# Changing a minibinder against a Halogranum zinc finger protein

The target was the small CPxCG-related zinc finger protein from Halogranum.

Target sequence: MKVKYRVTNPESPEPDYEAVETVPCCQECLDAWERETFTFEAGVDLDTDESVAIVCVRAYERTDEGEFESALPMYYCPFCGTGILCVEVDD

Starting binder: QLSEELRALLESGKASPAELAARFRAEYGELEPEEYDDLVREYAEYFYEYPPPPGGPRAEIRR

In silico complex, binder last:
Amino acid sequence: MKVKYRVTNPESPEPDYEAVETVPCCQECLDAWERETFTFEAGVDLDTDESVAIVCVRAYERTDEGEFESALPMYYCPFCGTGILCVEVDD
Amino acid sequence: QLSEELRALLESGKASPAELAARFRAEYGELEPEEYDDLVREYAEYFYEYPPPPGGPRAEIRR
């Protein structure tokens, strides 16, 4: 799966990302994206400490401060094994 | 829950993402979407041990 995205507030130290196009690797991954099983999130690169866009799976974890689900990074499609990449588009 | 066989493959780190996906689909391809979603979430927890794809970052969600 390839998610094409745009940065919506690039001067912020915590930028936001907007998915503008999704290129699914298979029908099952498109269906999961449409069901919101896969989410598009802002993350932190663990090697560079920079903000990055990532695809996540909703998790059932509840915290003392909230009852909503957290999200886990997903690197490979569970239905076909294709790598999941996010690509910034130029306008 | 994921089968013990699929969990063992995930934990071993020896299977490729494509082999894991083929096994996941073979075991669970007839499930309803609601059951799929729960299994996909459990599957994702094991992929923290795998390197990201080429060109992809090793990252976690910003909190």

All structures and binding outcomes here were predicted by computer, and none came from an experiment.

1. The starting binder, the first template, received Arg41Ala, Ala59Pro and Arg62Asn, and computed binding went down. Ala41 traded the target's Val57 and Arg58 for its Ala59, and Asn62 lost the salt bridge to target Asp16. Pro59 gained packing against target Val52 and Ile54, but apparently too little to compensate. No single change could be blamed.

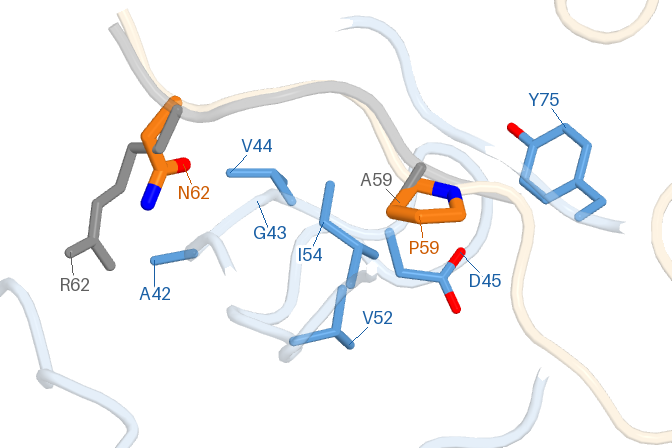
Arg62Asn and Ala59Pro near target Ala42, Val52 and Ile54, with old side chains in gray, new ones in orange and target residues in blue. Each close-up shows one of several predicted models, with close polar atoms joined by dashes; the description keeps to bonds found in a majority of the models.

2. With Tyr48Phe, Glu60Gln and Arg62Asp, the variant was level with the template by the score and was not kept. Phe48 let go of target Leu72 and Pro73, while Gln60 preserved the backbone hydrogen bond to target Val44. Asp62 gave up the arginine's whole polar network, which suggested that those bonds mattered less than their appearance implied.

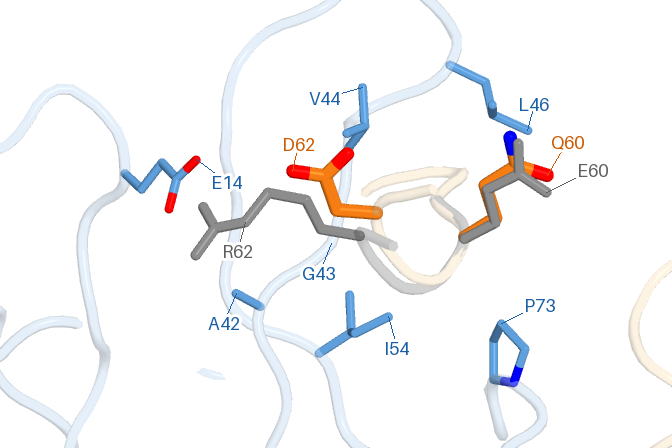
Arg62Asp and Glu60Gln beside target Glu14, Ala42, Val44 and Leu46.

3. Ala44Val alone left computed binding about the same, and the template stayed. The larger side chain still touched target Val57 and also reached Met74. There seemed to be room for valine on this face of the binder's third helix, but little reward for filling it.

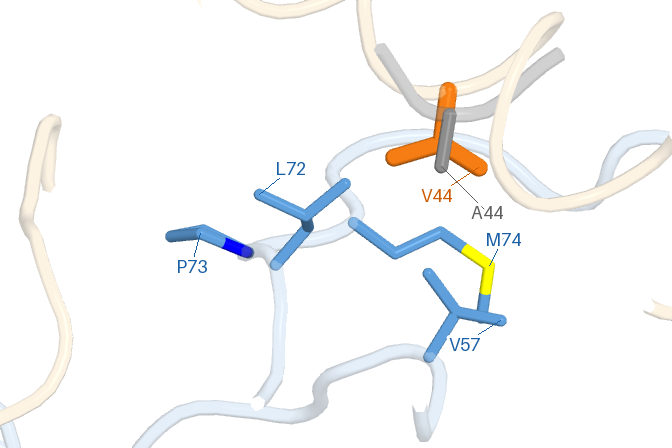
Ala44Val with target Val57, Leu72 and Met74.

4. The variant carrying Glu45Arg, Pro53Ala and Ala59Val outperformed the template in silico and replaced it. Arg45 stayed against target Leu72 and donated a hydrogen bond to the backbone of target Tyr60, something a charged glutamate side chain cannot do. In the binder's strand, Val59 exchanged a backbone bond to target Tyr75 for a hydrophobic patch formed by Val44, Val52, Ile54 and Pro73. Either gain may have offset the loop packing lost with Pro53.

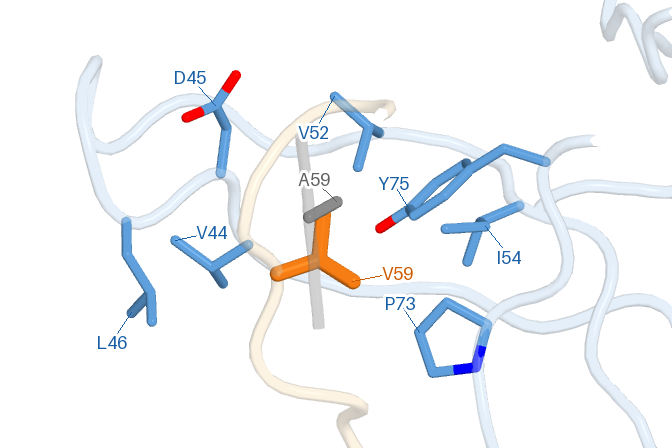
Ala59Val among target Val44, Val52, Ile54 and Pro73.

5. Phe47Tyr, Pro54Lys and Glu60Arg made the modelled interaction stronger, and all three were carried forward. The changed residues themselves lost contacts: Tyr47 and Lys54 largely withdrew from target Tyr76, and Arg60 left target Leu46 while keeping its backbone bond to Val44. Elsewhere, binder Arg63 gained a salt bridge to target Glu69. Extra positive charge may have suited this acidic target, though no variant isolated these changes.

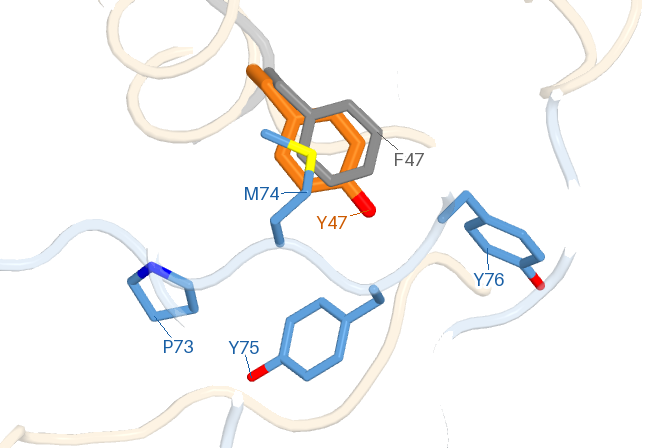
Phe47Tyr next to target Met74, Tyr75 and Tyr76.

6. Gly56Arg, in the loop before the binder's strand, performed much like the template in silico and was set aside. Arginine rested against target Tyr75, which glycine had only grazed. Neither that contact nor the added positive charge brought a net benefit here.

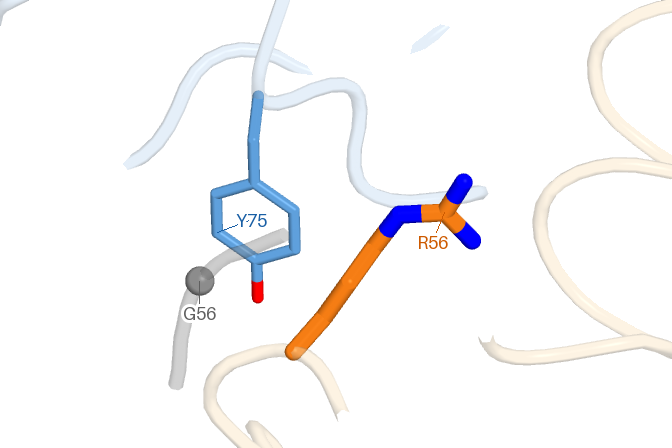
Gly56Arg beside target Tyr75.

7. After Tyr28His, Val40Ala and Arg58Leu, computed binding went down sharply. His28 lost the tyrosine's hold on target Glu28 and Phe79, and the smaller Ala40 touched target Phe38 and Pro78 instead of Thr37, Val57 and Phe79. Leu58 kept the backbone bond to target Leu46 but could not form the salt bridge to Asp47. Thinner packing around Phe79 and the missing charge pair were both plausible causes.

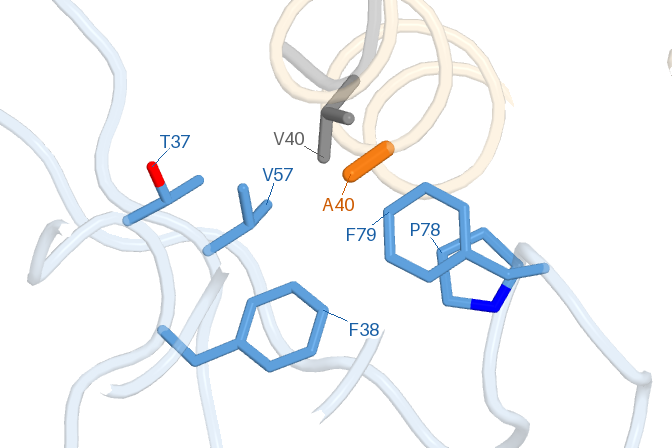
Val40Ala with target Thr37, Phe38, Val57, Pro78 and Phe79.

8. The combination of Tyr36Ser, Ala44Val and Tyr48Phe was far inferior to the template by the score. Tyr36 had leaned on target Phe79, whereas the short serine only brushed target Arg35. Val44 added target Met74, and Phe48 lost target Leu72. Those two changes had been tolerated in variants 2 and 3, so suspicion fell on losing the ring at position 36, although the template had since changed.

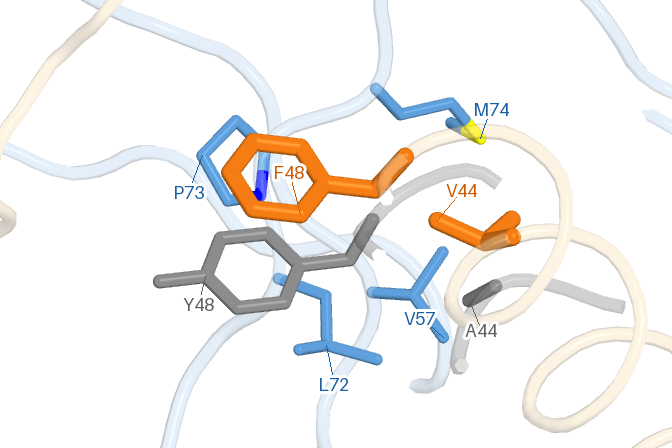
Ala44Val and Tyr48Phe near target Val57, Leu72, Pro73 and Met74.

9. With Arg41Gln alone, computed binding went up, and this variant became the template. Arginine had bonded to the backbone of target Arg58 and lain against Tyr60. Glutamine instead packed against target Ala59 and hydrogen-bonded to the Tyr60 backbone. A shorter, neutral amide may have fitted this stretch better while avoiding a positive charge near the target's arginine.

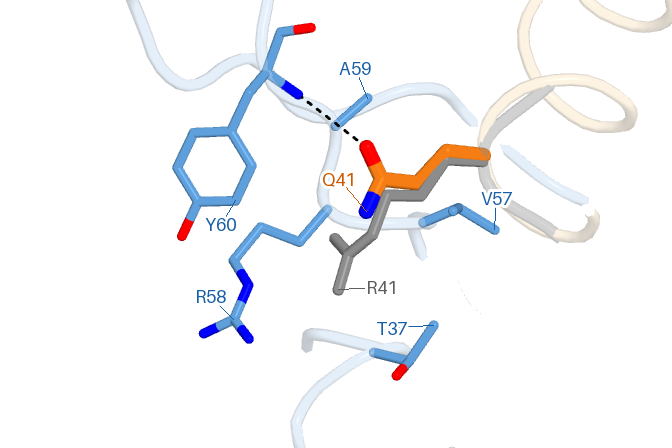
Arg41Gln alongside target Arg58, Ala59 and Tyr60.

10. Lys14Arg made no appreciable difference to the modelled interaction and was not adopted. Neither side chain made lasting contact with the target from this binder loop, and the charge stayed the same, so there was probably little to alter.

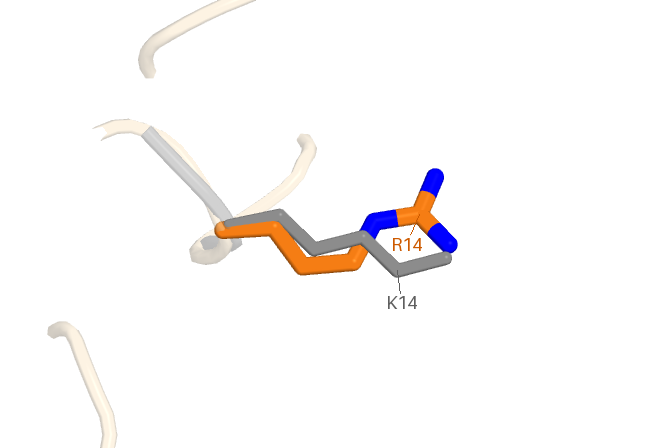
Lys14Arg, with no target residue near enough to be drawn.

11. A variant with Ala21Val, Asp37His and Arg58Tyr underperformed badly in silico. In the template, Ala21 sat against target Phe79 and Cys80, while Asp37 and Arg58 formed salt bridges with target Arg35 and Asp47, respectively. The variant could not be placed reliably on the target, so its contacts were unknown, and blaming the removed charges remained a guess.

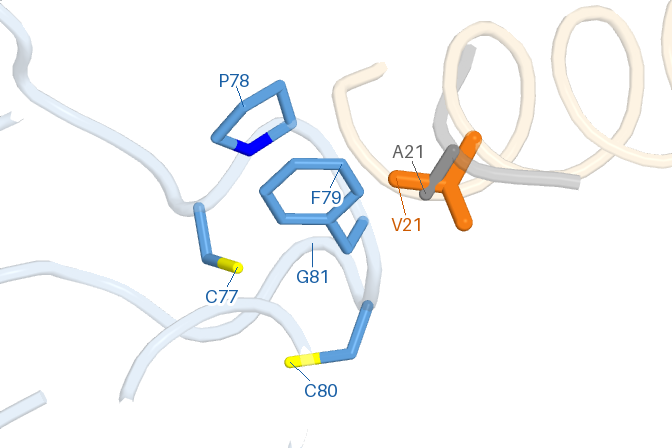
Ala21Val near target Phe79, Cys80 and Gly81.

12. Under Val40Met, Pro57Trp and Arg58Tyr, the modelled interaction got much weaker. Met40 reached target Ala32 and Phe38 but left Val57, and Trp57 touched target Tyr75 without the earlier backbone hydrogen bond. Tyr58 gave up the salt bridge to target Asp47. Added bulk apparently could not replace these polar contacts.

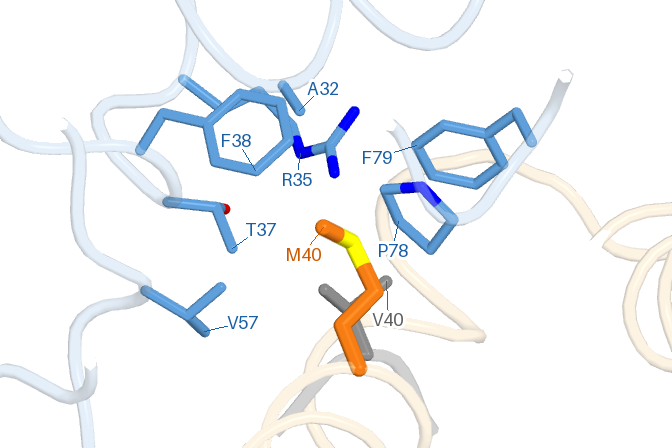
Val40Met among target Ala32, Thr37, Phe38, Val57 and Phe79.

13. Ala21Val, Ile61Val and Arg63Met sent computed binding steeply down. Both valines kept their predecessors' partners, but Met63 replaced salt bridges to target Glu41 and Glu69 with packing along Glu69, Ser70 and Ala71. Binder Phe24 also came away from target Pro78, and binder Tyr28 from target Phe79. The cost could have come from the lost charge or from a loosened second helix.

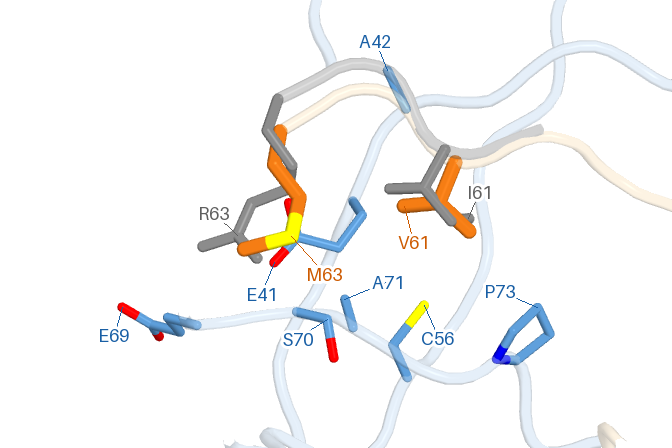
Ile61Val and Arg63Met with target Glu41, Cys56, Glu69 and Ala71.

14. Together, the loop changes Gly56Leu, Pro57Ala and Arg58Trp were markedly inferior by the score. Leu56 gained packing against target Tyr75 as Ala57 lost it, and the backbone bonds at binder positions 57 and 58 survived. The salt bridge to target Asp47 was gone again, adding to the circumstantial case for binder Arg58.

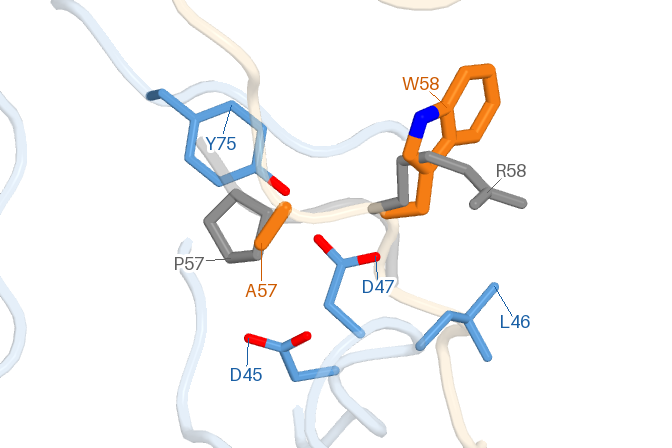
Arg58Trp and Pro57Ala beside target Leu46, Asp47 and Tyr75.

15. With Tyr36Arg, Asp37Leu and Ile61Val, the binder greatly underperformed the template in silico. Arg36 still touched target Phe79, and Val61 kept the isoleucine's neighbours. Leu37, however, put a nonpolar group against target Arg35 and Thr37, where aspartate had made a salt bridge and a hydrogen bond. That mismatch was a likely contributor, though the other changes could not be cleared.

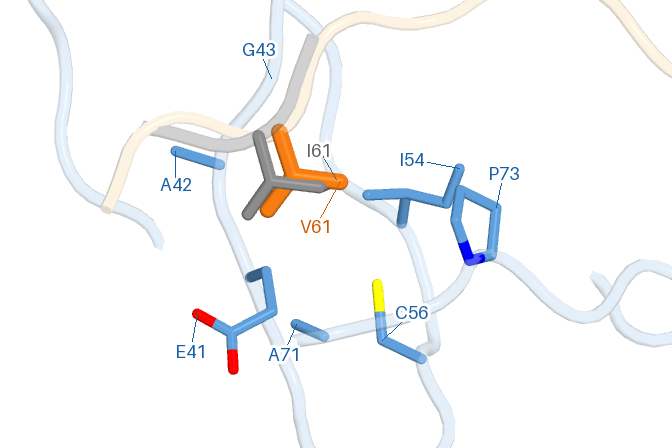
Ile61Val near target Glu41, Cys56 and Pro73.

16. Glu30Arg, Gln41Glu and Gly56Arg produced a far weaker modelled interaction. Arg30 stayed clear of the target, Glu41 kept glutamine's contacts, and Arg56 met target Tyr75 as it had harmlessly in variant 6. These local contacts did not explain the drop. An acid at position 41 may have been costly against an acidic target, and binder Phe24 and Tyr28 also lost packing.

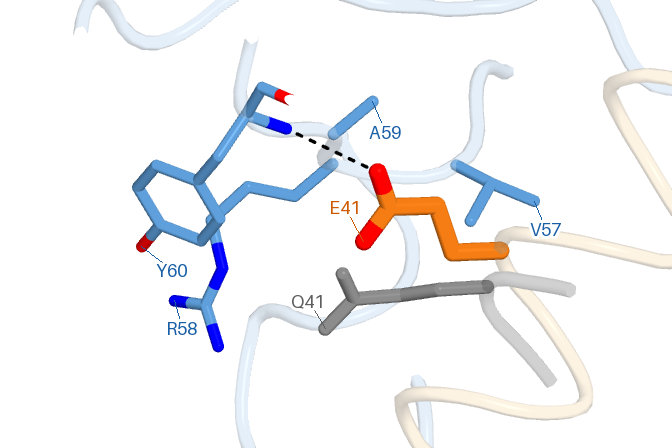
Gln41Glu alongside target Arg58, Ala59 and Tyr60.

17. Ile61Phe by itself drove computed binding far down. Isoleucine had nestled against target Glu41, Cys56 and Pro73, whereas phenylalanine kept only Glu41 and moved onto Ala71. Neighbouring binder Val59 changed partners, and binder Arg62 lost a salt bridge to target Glu14. The rigid ring probably fitted this site poorly and disturbed the strand around it.

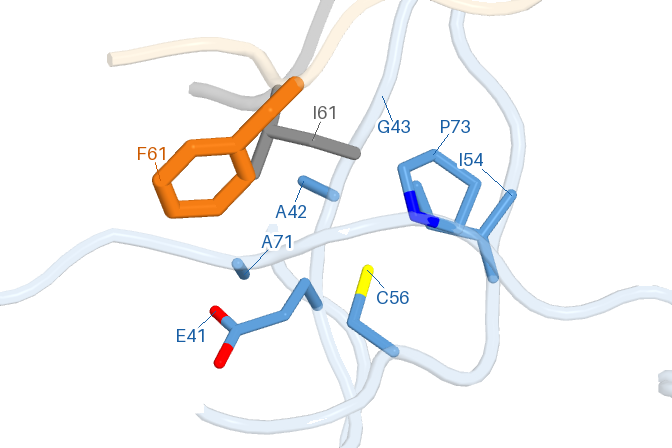
Ile61Phe with target Glu41, Cys56, Ala71 and Pro73.

18. The variant bearing Ala18Asp, Pro57Tyr and Arg58Lys was far inferior by the score. The binder shifted on the target, with Tyr57 spreading over target Asp45, Val52, Ile54, Pro73 and Tyr75, while Asp18 remained peripheral. Lys58 lost the salt bridge to target Asp47 despite its positive charge, and its backbone bond moved from target Leu46 to Val44. The tyrosine may have gained its contacts at the expense of the strand's alignment.

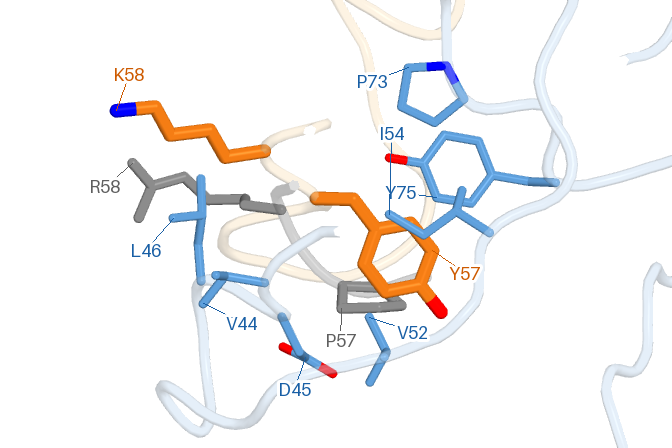
Pro57Tyr and Arg58Lys near target Val44, Leu46, Val52 and Tyr75, with the old binder overlaid on the new pose.

The best design was variant 9, which carried Arg41Gln, Glu45Arg, Phe47Tyr, Pro53Ala, Pro54Lys, Ala59Val and Glu60Arg. It far outperformed the starting binder in silico, and its interface was predicted with confidence.

Final binder: QLSEELRALLESGKASPAELAARFRAEYGELEPEEYDDLVQEYARYYYEYPPAKGGPRVRIRR

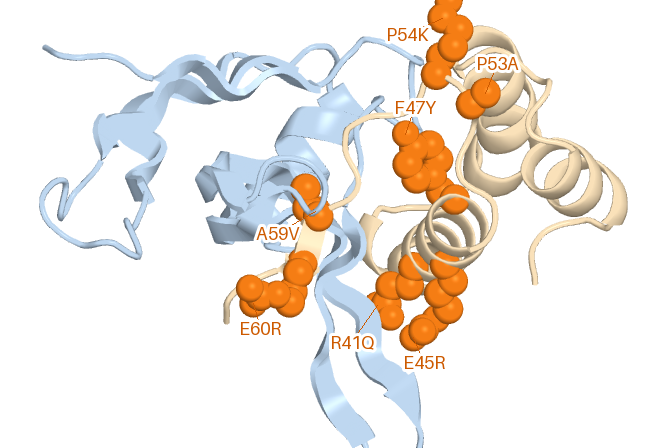
The final complex, with the target in pale blue, the binder in pale orange and side chains that differ from the start as orange spheres.

The predictions favored a binder that held this target with both helices and a strand. On the helices, they favored a small Ala21, aromatic Phe24, Tyr28 and Tyr36, and a compact Val40 around target Phe79, with an acidic Asp37 facing target Arg35 and Thr37. Binder Gln41 and Arg45 supplied hydrogen bonds to the target's Tyr60 backbone, and neutral glutamine at 41 was the only gain traced to a single change.

Along the strand, they favored backbone pairing with target Val44 and Leu46, and branched hydrophobic side chains at binder Val59 and Ile61. On either side, binder Arg58 met target Asp47, and binder Arg63 met target Glu41 and Glu69.

The clearest thing to avoid was phenylalanine at binder position 61. On the less direct evidence of combined changes, the predictions also disfavored removing the charges at 37, 58 or 63, shrinking the side chains around target Phe79, and placing large rings at 57.